# Side-chain edits in a minibinder against a Moraxella plasmid stabilization protein

Target, a plasmid stabilization protein from Moraxella (possibly one domain of it): MSTHSVYGVIYTQTAQDDLEQIALFYAQTADLTVVELILGRIDSAVMTLEQMPRRCQAVQFDTKGRDIRKLSIPKTPIIAYFEIIQQTVYILKIEHGKADQRHLFEYL

Starting binder, 67 residues: DSTIKKLIRILRRVRKMLERSLELSEKYSEYEFPSFPPGARVMTEEQLIKRANRIFLQLFEIEEKRR

Structure prediction before any mutation:
Amino acid sequence: MSTHSVYGVIYTQTAQDDLEQIALFYAQTADLTVVELILGRIDSAVMTLEQMPRRCQAVQFDTKGRDIRKLSIPKTPIIAYFEIIQQTVYILKIEHGKADQRHLFEYL
Amino acid sequence: DSTIKKLIRILRRVRKMLERSLELSEKYSEYEFPSFPPGARVMTEEQLIKRANRIFLQLFEIEEKRR
Repeated sequence: MSTHSVYGVIYTQTAQDDLEQIALFYAQTADLTVVELILGRIDSAVMTLEQMPRRCQAVQFDTKGRDIRKLSIPKTPIIAYFEIIQQTVYILKIEHGKADQRHLFEYL
Repeated sequence: DSTIKKLIRILRRVRKMLERSLELSEKYSEYEFPSFPPGARVMTEEQLIKRANRIFLQLFEIEEKRR
């Protein structure tokens, strides 16, 4: 039954909120062409996690034993944080890469 | 109009991204999701559609004010 390493990829509610805020941010500070480009880059990169998601580096801060990893979104300052449980990748947070990472997960 | 076409493409992309999550979430719903962060549940289809429509309207208003 489980004969391959293909993973489901789910955006959690927090990640969905982040996508909305990112779209609004670029609509306000740039234009809709940039919004379209940024969302496309995020989704294309995130969907690569369907294969070999453990290739991504684990975060450096204390996660209380959770294996939280990060994926840099190409050609953007954006990072997606995720956790793998069974055959599913859960996108936990999507943030600009210079944000304080310890604050992002303070309420773990 | 070029602006409207861009908004429609953005809406379709957002819906597709979130609909994939809904489909997977429904198949996996008998297991507890990780408890991070609060409200880590995937929305219902109705909630996903409402979110996509809200994004569309907000983007439209921003673009109209810019002009």

The binder has two helices joined by a long loop. Its first helix runs from target Leu32 and Glu36 to the strand bearing Ile10 and Tyr11. The loop crosses target Ile85, Tyr90 and Leu92, and the second helix follows target Gln16, Asp17, Glu20 and Leu24.

All structures and binding outcomes here come from computational prediction, not from measurement. Each mutant is compared with the parent, the best design so far, and edited residues are always the binder's.

## The two helices

The first mutant carries Leu59→Asn, at a second-helix residue that rests against target Leu24. The edit is expected to hurt binding severely. No reliable bound arrangement emerges, perhaps because a polar amide is a poor partner for an aliphatic surface.

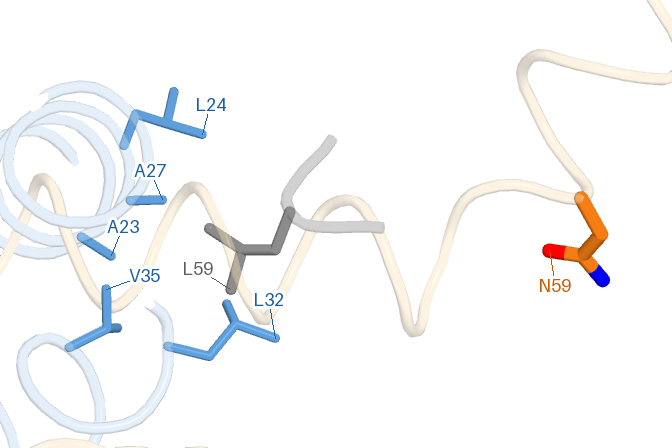
Leu59→Asn overlaid on the parent's pose near target Leu24, Ala27 and Leu32, with the old side chain gray, the new one orange and target residues blue. Each close-up shows one of several predicted models, with close polar atoms joined by dashes; the discussion ignores those that don't recur across predictions.

Leu7→Phe and Ser21→Val both alter the first helix. Leu7 touches target Leu32, while Ser21 meets target Ile10 and hydrogen-bonds to the backbone of Tyr11. Together they are expected to hurt greatly, and the binder cannot be placed with confidence. Valine lacks the hydroxyl for that bond and phenylalanine may crowd its site, but either edit could be responsible.

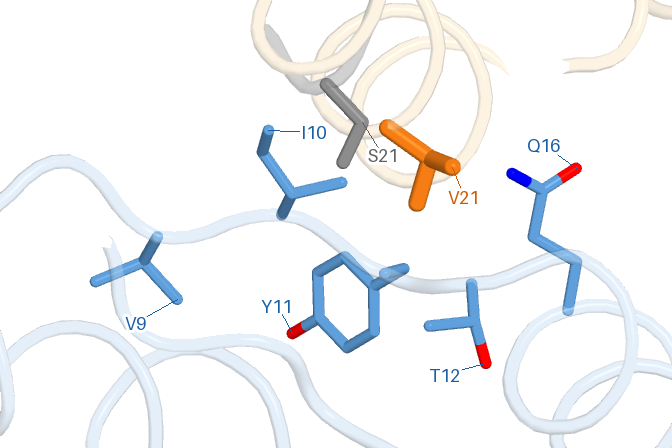
Ser21→Val overlaid on the parent's pose, beside target Ile10 and Tyr11.

In the same helix, Arg9→Lys replaces a salt-bridge partner of target Glu36, and Tyr28→Ser removes a ring that grazes target Thr88. Predicted binding is essentially unchanged, and the parent stays. Lys9 touches Glu36 without the bridge, and Ser28 brushes target Tyr90. Binder Arg13 now pairs with Glu36, which may compensate.

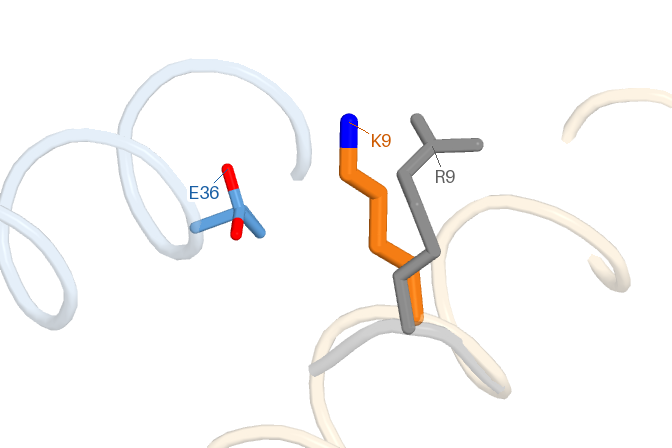
Arg9→Lys beside target Glu36.

## The loop and its neighbouring helix

Pro34→Asp changes a loop residue lying on target Ile85 and Tyr90, and Arg54→His changes a second-helix residue salt-bridged to target Glu20. The pair is expected neither to help nor to hurt, and is not kept. Asp34 has no stable contact, and His54 scarcely reaches Glu20. Binder Phe33 leaves Tyr90, but Pro37 and Ala40 take up Ile85 and Tyr90 respectively, suggesting that the loop can cover this patch in several ways.

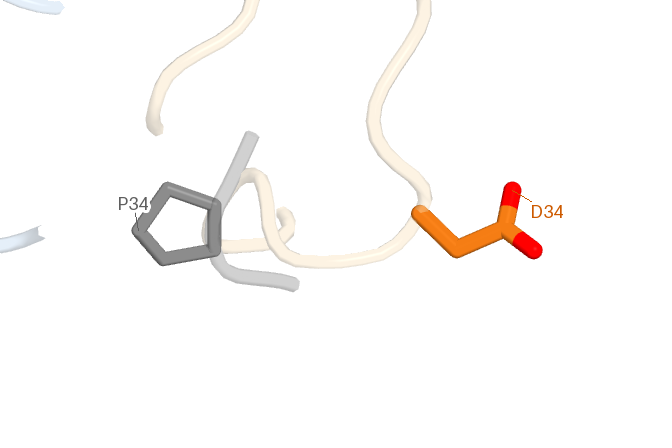
Pro34→Asp, with the old binder overlaid on the new pose and no target residue close enough to draw.

Met43→Pro falls late in the loop, where methionine contacts target Gln16. This edit is expected to help, and the mutant becomes the parent. Pro43 touches target Gln13 as well as Gln16. The backbone of binder Gly39 gains a hydrogen bond to target Thr14, and Leu59 reaches target Leu32, although Pro34 leaves Ile85. Proline restricts backbone rotation and may hold the loop in a suitable shape.

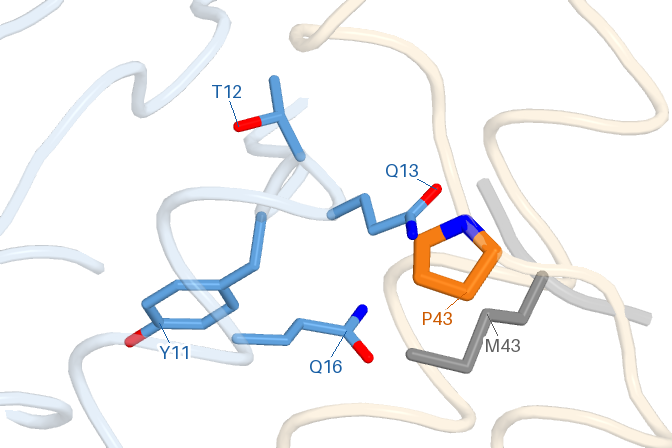
Met43→Pro beside target Gln13 and Gln16.

Phe36→Pro removes an aromatic ring that now spans target Ile85, Tyr90 and Leu92. It is expected to help substantially and is carried forward. Pro36 touches only Tyr90, but binder Pro37 settles on Ile85, Ala40 on Tyr90 and Tyr28 on Thr88. The Gly39 bond is lost, as is a contact between binder Val42 and target Ile10. The loop's overall fit probably matters more than the reach of this one side chain.

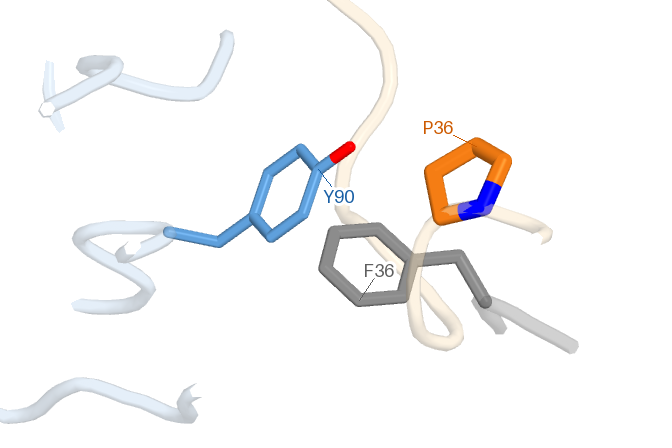
Phe36→Pro at target Tyr90, with the old binder overlaid on the new pose.

Arg51→Leu alters a second-helix residue that forms salt bridges with target Asp17 and Glu20 and a hydrogen bond to the Gln16 backbone. The edit is expected to hurt badly, and the complex has no dependable pose. Leucine can make none of these polar bonds, on which this particular parent seems to rely.

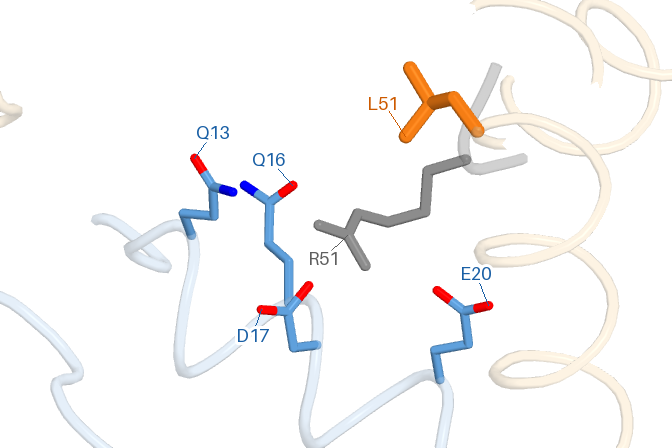
Arg51→Leu overlaid on the parent's pose, near target Gln16, Asp17 and Glu20.

Back in the loop, Pro38→Ala changes a residue whose backbone hydrogen-bonds to target Arg66. The substitution is expected to hurt. Ala38 only skims Arg66, and binder Ala40 moves from target Tyr90 to Thr12, while Pro34 and Val42 regain contacts. The proline may help position this parent's loop for the bond.

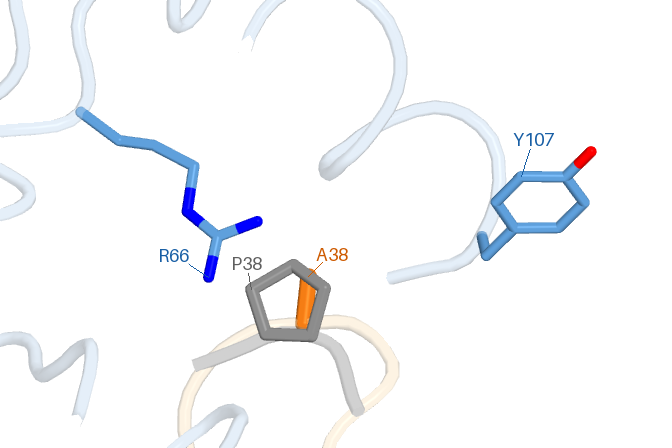
Pro38→Ala near target Arg66 and Tyr107.

## Along the target's strands

Ser25→Tyr, in the first helix, enlarges a residue that hardly reaches target Ile10. It comes with Arg41→Tyr in the loop, where the main chain hydrogen-bonds to that of target Gln13. The combination is expected to help and becomes the parent. Tyr25 lies against target Ile10 and Tyr90, and Tyr41 keeps the backbone bond while adding contact with Gln13. Both rings plausibly bury more surface, though their contributions cannot be separated.

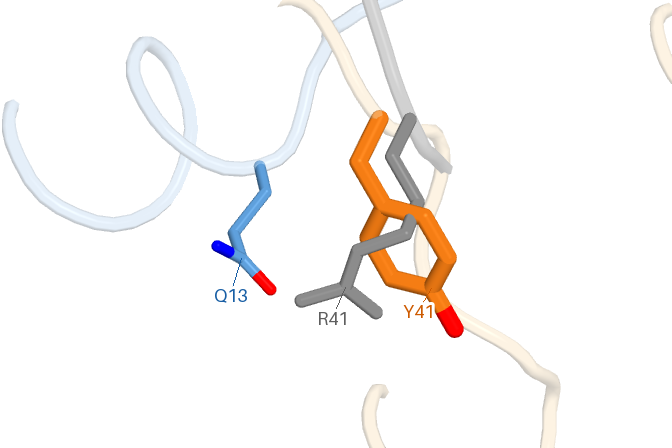
Arg41→Tyr beside target Gln13.

The next mutant combines Leu24→Val, Tyr28→Leu, Ser35→Arg and Leu48→Ile. In the first helix, Leu24 touches target Gly8, and Tyr28 touches Gly8 and Thr88 and hydrogen-bonds to the Gly8 backbone. Ser35 in the loop and Leu48 in the second helix have no lasting target contact. The set is expected to help, and all four edits are kept. Val24 meets target Ile10 as well as Gly8, while the other three make only glancing contacts, and the bonds from Tyr28 and Pro38 disappear. Valine may fit the strand more closely, but the contacts do not clearly explain the gain.

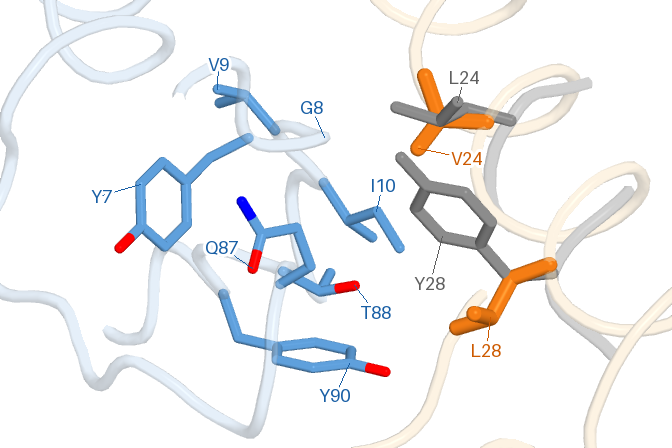
Leu24→Val and Tyr28→Leu near target Gly8, Ile10, Thr88 and Tyr90.

## The patches at target Tyr90 and Leu32

Pro36→Arg changes the loop residue on target Tyr90, and Glu63→Leu a second-helix residue on target Leu32. These edits are expected to hurt. Both new side chains keep those partners, and binder Leu28 gains target Thr88, but Leu59 loses Leu32. A looser loop or a displaced helix could be the cause.

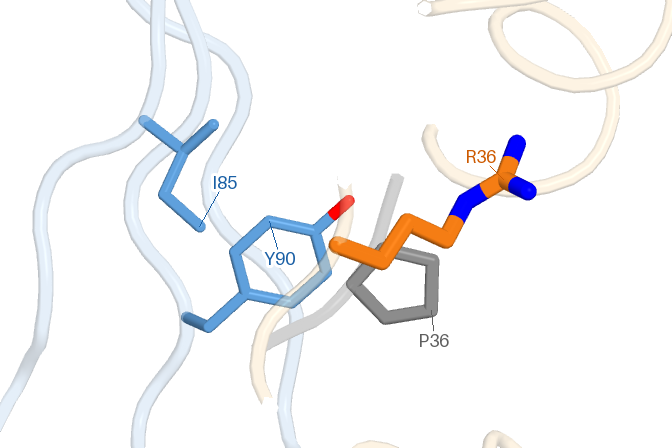
Pro36→Arg near target Ile85 and Tyr90.

Leu7→Tyr and Tyr25→Phe alter first-helix residues resting on target Leu32 and Ile10 respectively. The prediction is that they hurt. Each contact persists, yet binder Leu59 parts from target Leu24. Both mutants with an aromatic residue at position 7 fare poorly, which hints at crowding, although neither tests it alone.

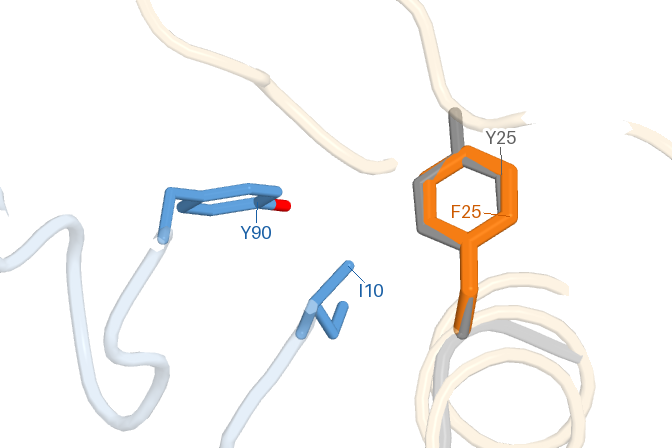
Tyr25→Phe near target Ile10 and Tyr90.

Pro38→Gly and Val42→Ile change loop residues touching target Arg66 and Ile10 respectively. No appreciable effect on binding is expected, so the parent stands. Gly38 is only marginally in contact, and binder Pro37 loses target Leu92, while Ile42 extends from Ile10 to target Thr12 and Tyr90. The larger side chain may offset the losses, or Pro38 may matter less now that its hydrogen bond is gone.

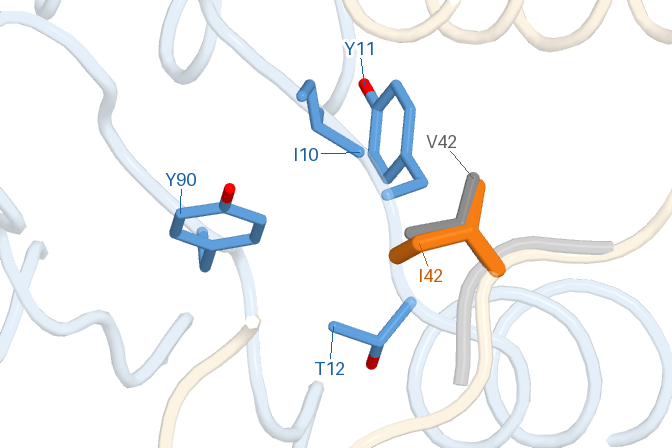
Val42→Ile among target Ile10, Thr12 and Tyr90.

## Along the target's Gln16–Leu32 stretch

Glu63→Met replaces the acidic side chain beside target Leu32. Predicted binding stays level, and the edit is not adopted. Met63 adds target Ala27, and binder Ile62 reaches target Leu24. Greater hydrophobicity seems to offer little at this position.

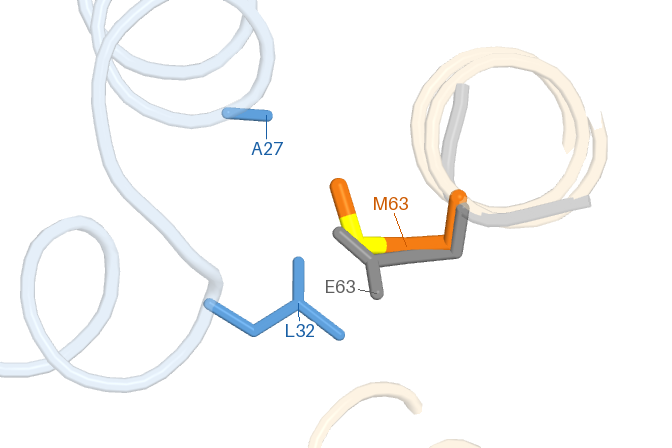
Glu63→Met beside target Ala27 and Leu32.

Ile55→Val shortens a second-helix side chain that leans on target Glu20. It is expected to make little difference, and the parent is retained. Valine keeps the contact, so the extra carbon appears dispensable.

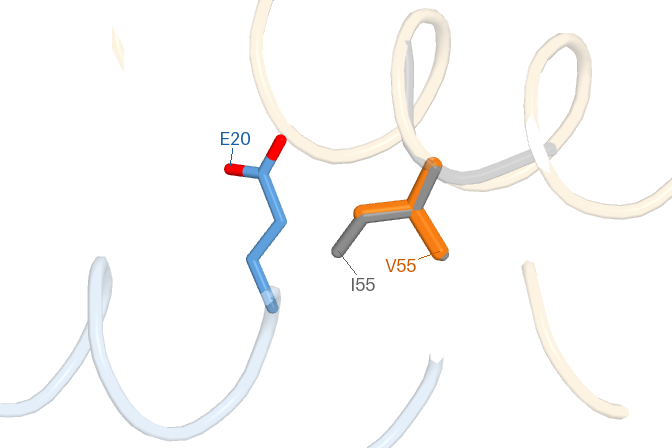
Ile55→Val beside target Glu20.

Another mutant joins Tyr31→Leu, Pro36→Val, Tyr41→Lys and Arg51→Leu. Tyr31, ending the first helix, has no persistent target contact. Pro36 rests on target Tyr90, Tyr41 touches and bonds to Gln13, and Arg51 holds its polar links to Gln16, Asp17 and Glu20. Overall, the edits are expected to leave binding about the same, and none is kept. Leu31 stays clear of the target, Val36 remains on Tyr90, and Lys41 retains only the backbone bond. Leu51 lies against Gln16 and Glu20 without salt bridges. Binder Arg35 gains contact with target Ile85 and a backbone hydrogen bond to Tyr90. Since Arg51→Leu alone was so damaging in an earlier parent, the accumulated or accompanying edits probably compensate.

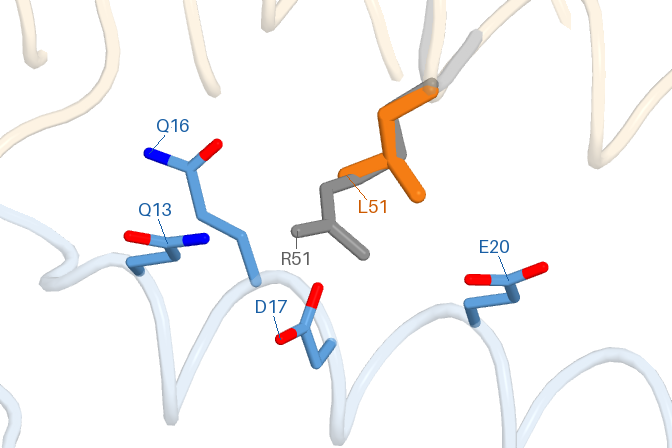
Arg51→Leu near target Gln16, Asp17 and Glu20.

## The assembled interface

The best design carries Leu24→Val, Ser25→Tyr, Tyr28→Leu, Ser35→Arg, Phe36→Pro, Arg41→Tyr, Met43→Pro and Leu48→Ile. Its interface is modelled confidently, and it is predicted to bind far better than the starting design.

Final sequence: DSTIKKLIRILRRVRKMLERSLEVYEKLSEYEFPRPPPGAYVPTEEQIIKRANRIFLQLFEIEEKRR

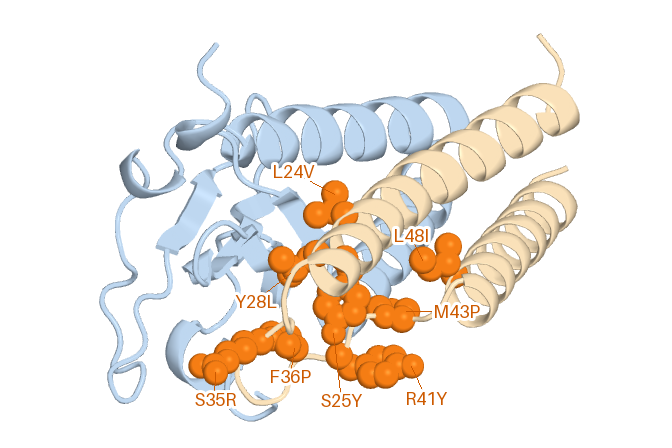
The final complex, with the target pale blue, the binder pale orange and side chains that differ from the start as orange spheres.

The predictions favor aliphatic binder residues against target Leu24 and Leu32, particularly Leu59, along with Leu7. At the target's Gly8–Tyr11 strand, they favor designs that keep Ser21 for its backbone hydrogen bond and carry Val24 and Tyr25, though these were only tested with other edits. The clearest gains come from loop prolines, Pro36 on target Tyr90 and Pro43 on Gln13 and Gln16, with the main chain at position 41 bonding to Gln13. Arginine at 51 is the safer partner for target Asp17 and Glu20, although its importance depends on context.

The predictions argue against asparagine at 59 and alanine at 38. Combinations with an aromatic residue at 7, valine at 21 or arginine at 36 also call for caution. Positions 9, 34, 54 and 55 appear tolerant of the substitutions tried, as does position 63 of methionine.